Biochemist: What surface does this minibinder cover on its target, a bacterial nuclear transport factor 2 family protein?

The target sequence is MRVLLVALFFLTITDVSSAQAVSSGFQTEITAFNRRLEDATKRMNNADVMSLWADEGISLLPSTNPLVGKAAIAAFLDRVTAQLQNAKMEKFELQCSPAEGDGNWASEWCDEHQVVSLPGGKPPFDGRGGVPDLLCRWMS

The 74-residue starting binder is MYRFRAFELDDGSTIFVLVEEEDDEEVEEAIRELGDPDAVMKYLRENGLMYFHVENDDDDDESELLALYAALVL

Backbone model:
Amino acid sequence: MRVLLVALFFLTITDVSSAQAVSSGFQTEITAFNRRLEDATKRMNNADVMSLWADEGISLLPSTNPLVGKAAIAAFLDRVTAQLQNAKMEKFELQCSPAEGDGNWASEWCDEHQVVSLPGGKPPFDGRGGVPDLLCRWMS
Amino acid sequence: MYRFRAFELDDGSTIFVLVEEEDDEEVEEAIRELGDPDAVMKYLRENGLMYFHVENDDDDDESELLALYAALVL
């Protein structure tokens, strides 16, 4: 059984009133997924990050049309990381709400904290985000 | 259509927010009225809007790129 990232976006707004806590077993799987995503992102390992995405995943990005499909997301991720070759991810941490959904689908809100050292004596980047995740329970 | 808008907050910091075109004016007005980073982030979370808050620095190019990276991996 695997948990996969399906979308970074907004779907949860429309169903909040009908959502309920996922089972404790599913929540345990989601927590493990969040730790894997945290680790892969901290290492800036694009292949490991992409291994967590569903094949039909969608990513919404600034000033572009939505990226649809795992291959499109991976290509854009590679392009972005190529521009970050001398940066080092010092911290990437996720704090996520208890997930809500049903036996197969869940949504969660994750707060993230990113600290990145930059070359040339620049102050480290320190950013915080809030992201709604849509997750799918995949039976293998 | 979704756009990743950048807004300046009262303390001079920047917040990137993913906003659907039809909600753009409402979100902009709310952020401007709130102004305070913590209040803005609370509003965005309550409305389910993705955001990345960045401390202002001397070089915005890397800050924007790292916000984009976070959006891509999450």

Structural biologist: It covers a largely hydrophobic surface formed by helices and strands. None of these binders has been made or assayed; all structures and outcomes are computed. Each candidate adds mutations to the template, the best binder so far, and is compared with it.

Biochemist: Binder Tyr51 lies against target Trp109 and pairs backbones with Gly130, while binder Asp59 forms a salt bridge with target Lys122. Does Y51Q+D59Q reduce binding?

Structural biologist: Yes, predicted binding falls, and no reliable pose emerges. Losing the ring, the charge or both could be responsible.

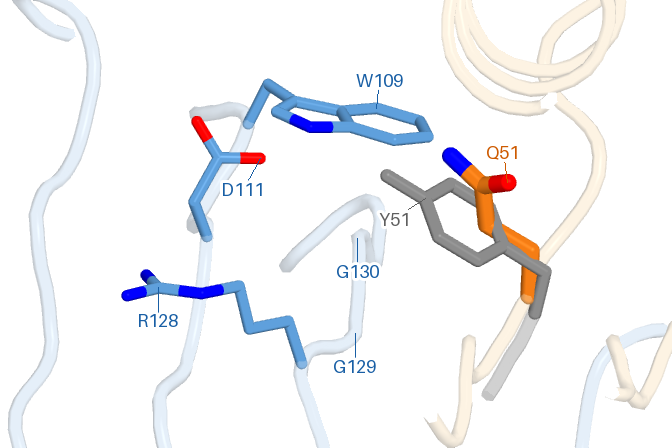
Y51Q is shown with the old side chain gray, the new one orange, and target residues, including Trp109 and Gly130, blue. These views use one predicted model apiece and draw its polar contacts as dashes; the text follows the consensus of the predictions, so the two can differ.

Biochemist: Suppose we introduce L65F+L72R in the binder's third helix. Leu65 touches target Val80, Gln83 and Leu84, and Leu72 meets target Phe76 and Leu77. What happens?

Structural biologist: Modelled binding decreases, and the placement is uncertain. Arginine probably suits that greasy patch poorly, though its effect isn't isolated.

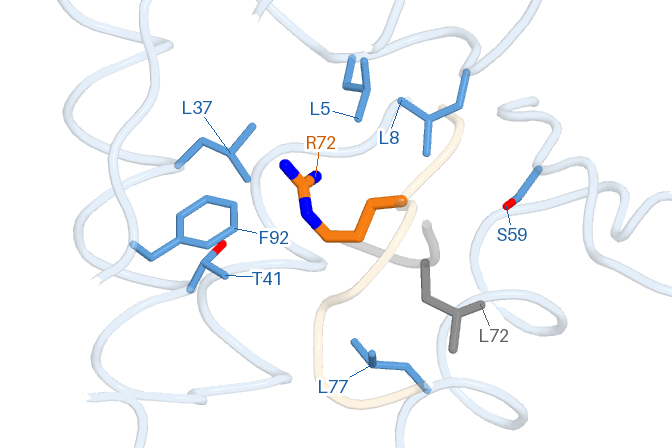
L72R is overlaid on the template's pose near target Leu37, Thr41 and Leu77.

Biochemist: Does Y51L+L66W+V73M help or hurt? Besides Tyr51, it replaces Leu66, against target Leu84, Val116 and Phe125, and Val73, against target Thr41 and Val49.

Structural biologist: It hurts badly in the prediction, leaving no dependable pose. Tryptophan may crowd its site, but either other mutation could contribute.

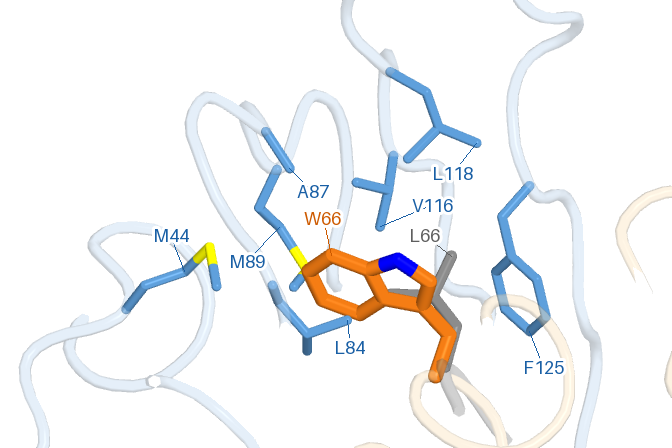
L66W appears among target Leu84, Val116 and Phe125.

Biochemist: Does E55P+L66I+A70L reduce binding? Leu66 changes again, along with loop residue Glu55, which grazes target Asp126, and helix residue Ala70, which scarcely reaches target Glu112 and Gln114.

Structural biologist: No, predicted binding rises greatly, and this becomes the template. Leu70 rests against target Phe92 and Gln114, Ile66 and Pro55 keep their predecessors' neighbours, and binder Asp60 gains a salt bridge to target Lys122. Leucine may fill spare room while proline stiffens the loop, but their contributions can't be separated.

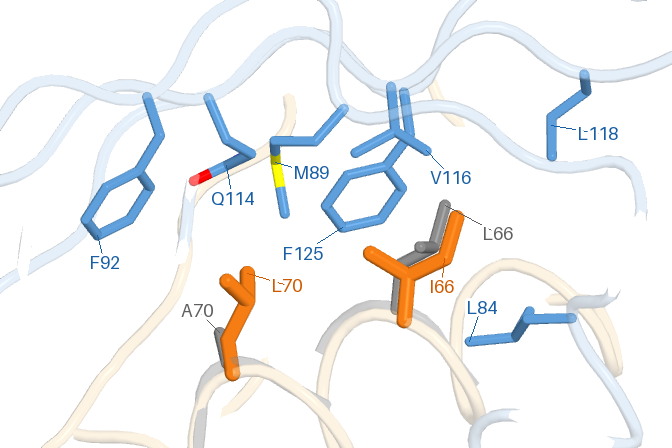
L66I+A70L is shown with target Leu84, Phe92, Gln114 and Phe125.

Biochemist: Arg45, in the binder's second helix, leans on target Trp109, while binder Asp57 and Ser63 touch target Phe125. What happens with R45L+D57I+S63L?

Structural biologist: Binding is expected to decrease. All three replacements keep those partners, so the contacts don't explain the loss.

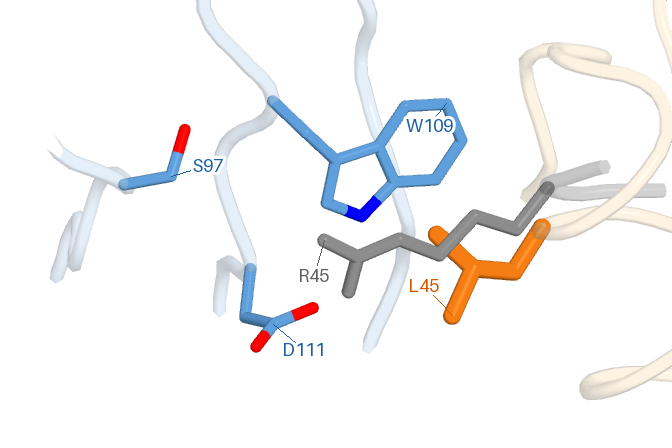
R45L sits beside target Trp109 and Asp111.

Biochemist: Does L44R+D57F+L74P help or hurt? Leu44 brushes target Trp109, Asp57 touches target Phe125, and the terminal Leu74 nestles against target Leu37, Phe92 and Val131.

Structural biologist: It hurts predicted binding severely. Arg44 and Phe57 keep the same neighbours, but Pro74 trades target Leu37 and Phe92 for Val6, and binder Arg45 and Tyr51 leave target Trp109. Proline may lack the reach needed here.

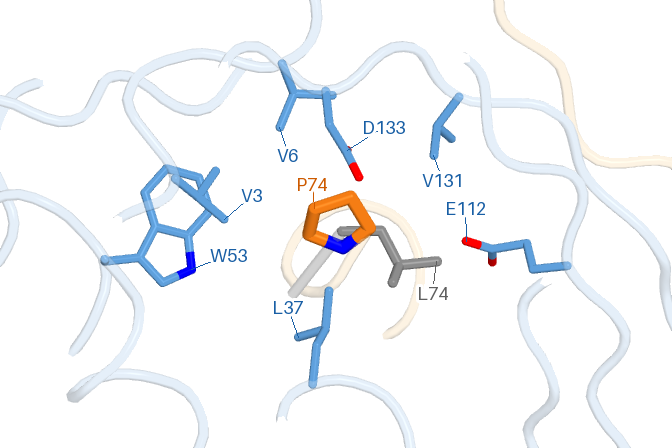
L74P is drawn with target Val6, Leu37 and Val131.

Biochemist: Does F52W+D60I+L74I reduce binding? It alters Leu74 again, the Asp60 salt bridge, and strand residue Phe52, which contacts target Glu112.

Structural biologist: Yes, computed binding drops. Trp52 hydrogen-bonds to target Glu112, but Ile60 makes no lasting contact and Ile74 retains only target Val131. The lost charge pair and packing probably outweigh the gains.

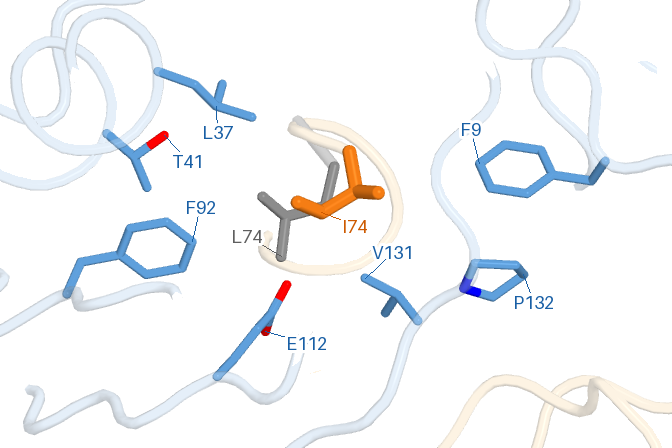
L74I appears with target Leu37, Phe92 and Val131.

Biochemist: What happens with D23I+M50Y+L65F? Asp23 has no stable target contact, loop residue Met50 touches target Val131, and Leu65 meets target Gln83 and Leu84.

Structural biologist: Predicted binding decreases sharply. Tyr50 adds target Pro132 and the other contacts persist, so they offer no clear explanation.

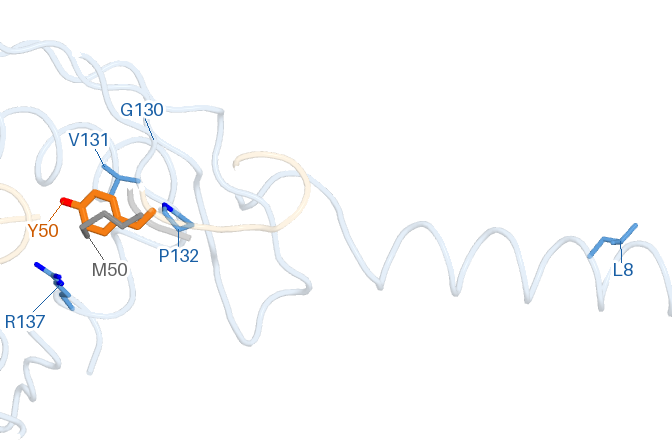
M50Y is shown beside target Val131 and Pro132.

Biochemist: Does D23N+Y51I+L70F help or hurt? Asp23 is unengaged, Tyr51 lies on target Trp109, and Leu70 meets target Phe92 and Gln114.

Structural biologist: It hurts greatly in the model, with no trustworthy pose. Different replacements for Tyr51 keep accompanying this uncertainty, suggesting its ring matters, although Phe70 might also be too bulky.

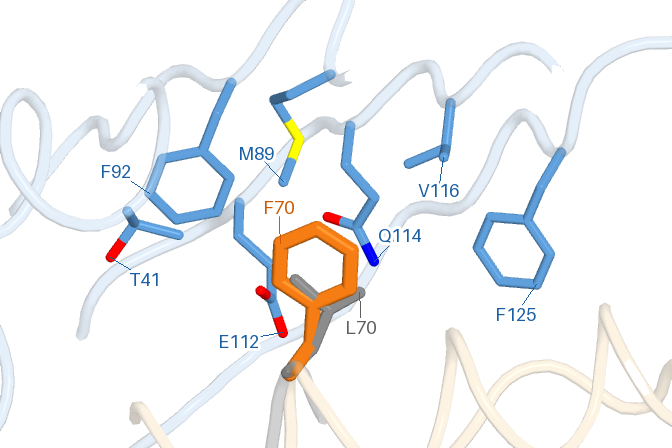
L70F sits among target Met89, Phe92 and Gln114.

Biochemist: Does F16Y+F52M+P55A reduce binding? Phe16, in the binder's second strand, touches target Phe125, Phe52 contacts target Glu112, and Pro55 skims target Asp126.

Structural biologist: Yes, it is predicted to. Tyr16 disengages, Met52 shifts to target Gln114, Gly127 and Gly129, and Ala55 stays peripheral. Poorer aromatic packing or a looser loop could account for it.

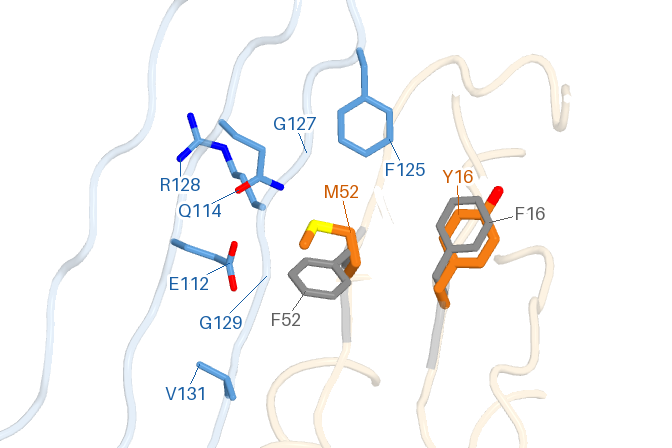
F16Y+F52M is drawn with target Glu112, Gln114 and Phe125.

Biochemist: Suppose we introduce R45I+L49W+M50I. Arg45 rests on target Trp109, Leu49 grazes target Trp109, Gly130 and Pro132, and Met50 touches target Val131. What follows?

Structural biologist: Modelled binding falls steeply. Ile45 keeps its partner and Trp49 adds little, while Ile50 swaps target Val131 for Pro132 and binder Tyr51 loses target Trp109. The altered loop may seat the adjoining strand less well.

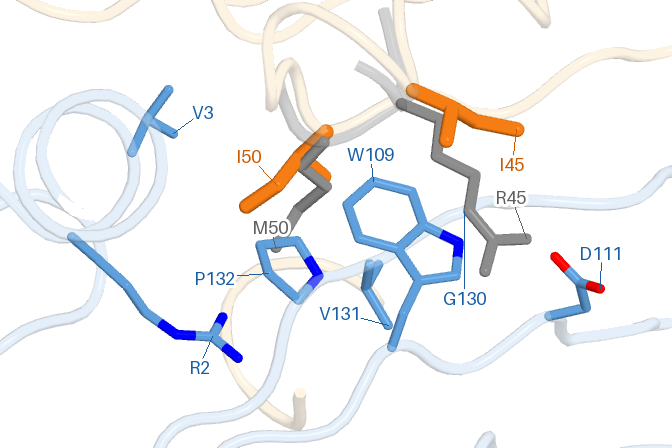
R45I+M50I appears with target Trp109, Val131 and Pro132.

Biochemist: Does R45L+G48V help or hurt? Arg45 contacts target Trp109, and loop residue Gly48 only brushes target Trp109 and Pro132.

Structural biologist: Neither: predicted binding is about the same, so the template stays. Leu45 keeps target Trp109 and Val48 settles against target Pro132, while binder Leu70 loses target Phe92. The gains and losses may cancel.

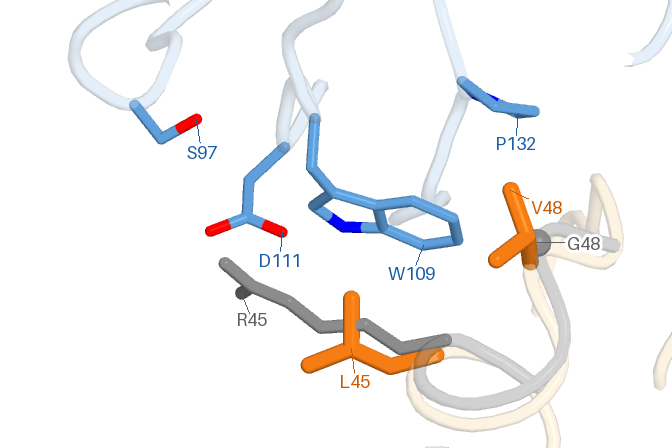
R45L+G48V is shown near target Trp109 and Pro132.

Biochemist: In the binder's third helix, Ser63 touches target Phe125, and Leu65 touches target Gln83 and Leu84. Does S63A+L65Y reduce binding?

Structural biologist: No, computed binding increases, making this the template. Both positions keep their partners. Alanine favors helices and may suit the neighbouring ring better than serine, but tyrosine could also contribute.

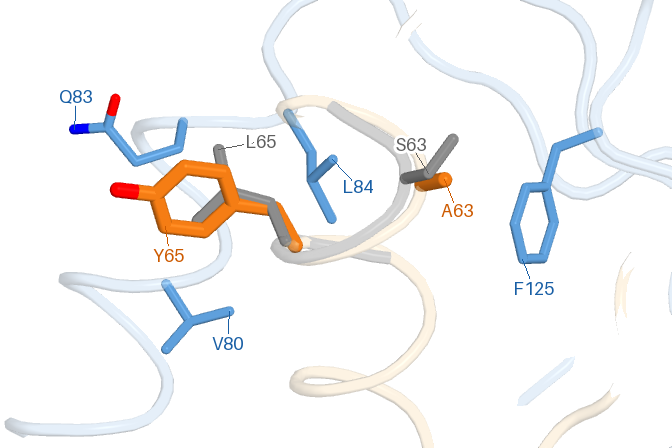
S63A+L65Y is drawn with target Gln83, Leu84 and Phe125.

Biochemist: Neither Ala6, in the binder's first strand, nor Glu64, in its third helix, holds a target contact. What happens with A6P+E64F?

Structural biologist: Predicted binding stays roughly level, and neither mutation is kept. The new side chains also miss the target, which probably explains it.

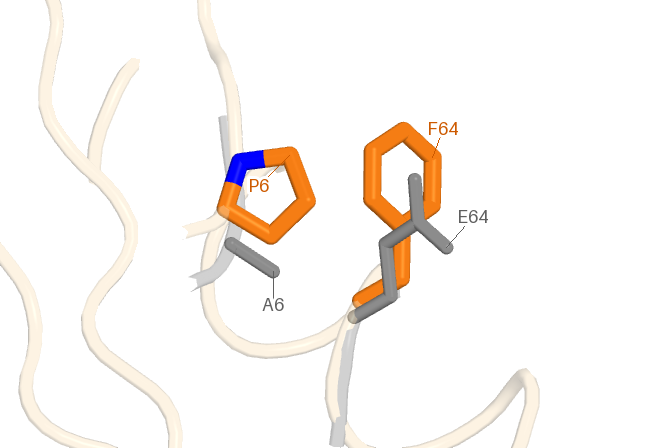
A6P+E64F is shown with no target residue near enough to draw.

Biochemist: Does R45I+I66V help or hurt? In this template, Arg45 touches target Trp109 and forms a salt bridge with Asp111, while binder Ile66 meets target Leu84, Val116 and Phe125.

Structural biologist: It hurts, by prediction. Both replacements keep their packing partners, but the salt bridge disappears and binder Tyr51 loses target Trp109. Those losses, or valine's smaller volume, may be the cause.

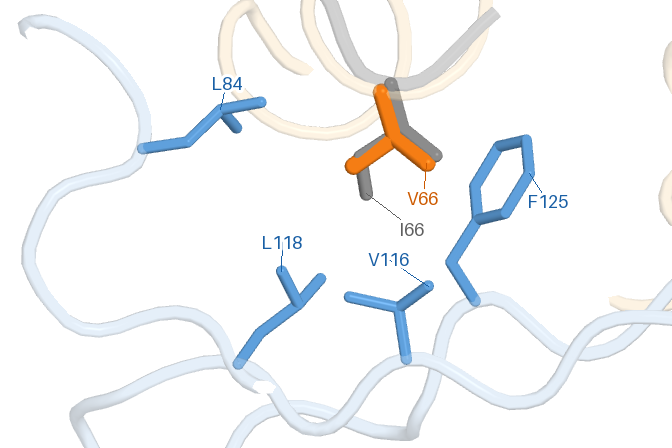
I66V sits among target Leu84, Val116 and Phe125.

Biochemist: Does R45K+Y69F+L72F reduce binding? Alongside Arg45, it changes Tyr69, against target Met44, Leu77, Thr81, Leu84 and Met89, and Leu72, against target Phe76 and Leu77.

Structural biologist: Yes, modelled binding weakens, and the binder repositions. Lys45 preserves the bridge to target Asp111, but Phe69 moves toward target Val116 and Leu118, and Phe72 toward target Thr41 and Met44. Binder Glu62 loses its bridge to target Lys122. The missing hydroxyl or added bulk may reseat the helix.

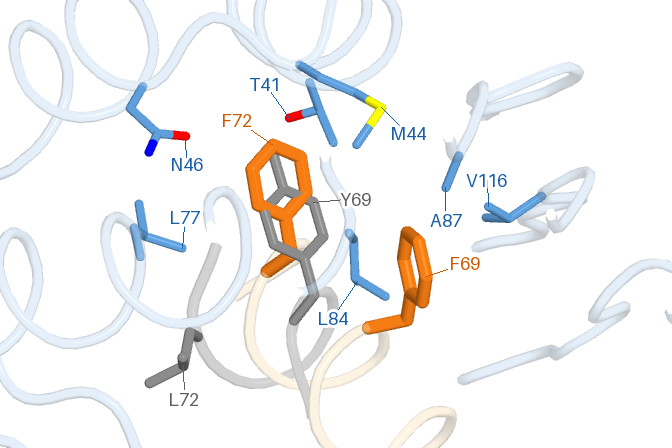
Y69F+L72F appears with target Thr41, Met44, Leu84 and Val116.

Biochemist: What happens with F4L+E64F+Y65L? Strand residue Phe4 touches target Pro62, Glu64 has no steady partner, and Tyr65 meets target Gln83 and Leu84.

Structural biologist: Predicted binding increases, and this becomes the template. Leu4 and Phe64 make no lasting contact, Leu65 keeps the same partners, and binder Phe16 regains target Phe125, though Arg45 loses its bridge to target Asp111. These contacts don't clearly explain the improvement.

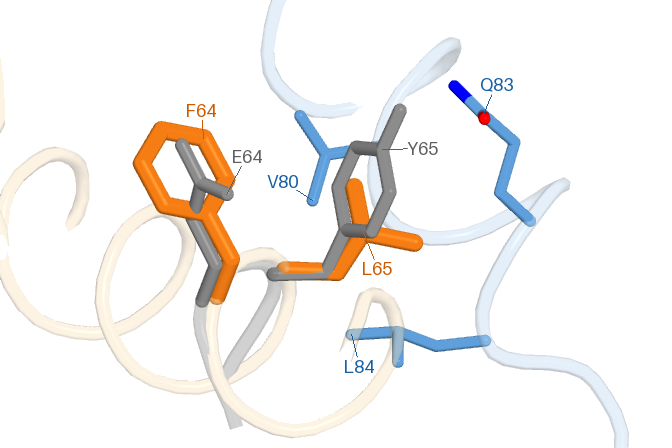
E64F+Y65L is drawn beside target Val80, Gln83 and Leu84.

Biochemist: Which design is best overall?

Structural biologist: That one, with far stronger predicted binding than the start. It carries F4L+E55P+S63A+E64F+L66I+A70L, with position 65 back to leucine.

Its sequence is MYRLRAFELDDGSTIFVLVEEEDDEEVEEAIRELGDPDAVMKYLRENGLMYFHVPNDDDDDEAFLIALYLALVL

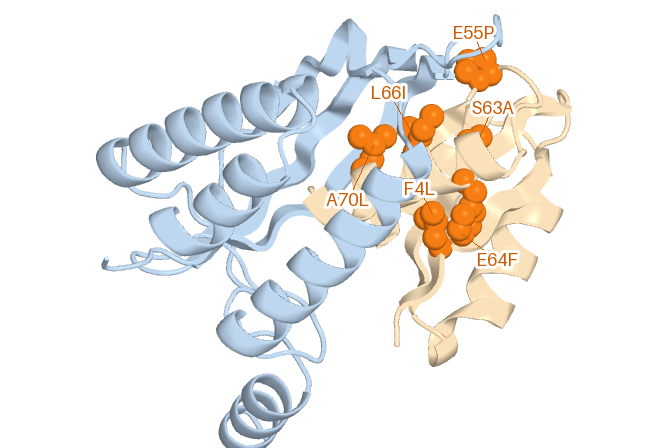
The final complex shows the target pale blue, the binder pale orange, and side chains differing from the start as orange spheres.

Biochemist: What does this target want from a binder?

Structural biologist: The predictions favor a paired strand beside a closely fitting hydrophobic helix, although mutations always come in groups here, so individual preferences are inferences. On the strand, Tyr51 and His53 form backbone hydrogen bonds with target Gly130 and Arg128. Tyrosine is favored at 51, against target Trp109, flanked by binder Met50 and Phe52.

On the helix, they favor a small Ala63 and a branched Ile66 against target Phe125, Leu70 reaching target Phe92, and Tyr69, Leu72 and Val73 around target Leu77. The terminal Leu74 reaches target Leu37 and Phe92, and acidic side chains at binder positions 60 and 62 complement target Lys122.

They argue against replacing Tyr51 or Leu74, putting a charge at 72, or placing aromatic rings at 66, 70 or 72. On this surface, shape appears to matter more than added hydrophobic bulk.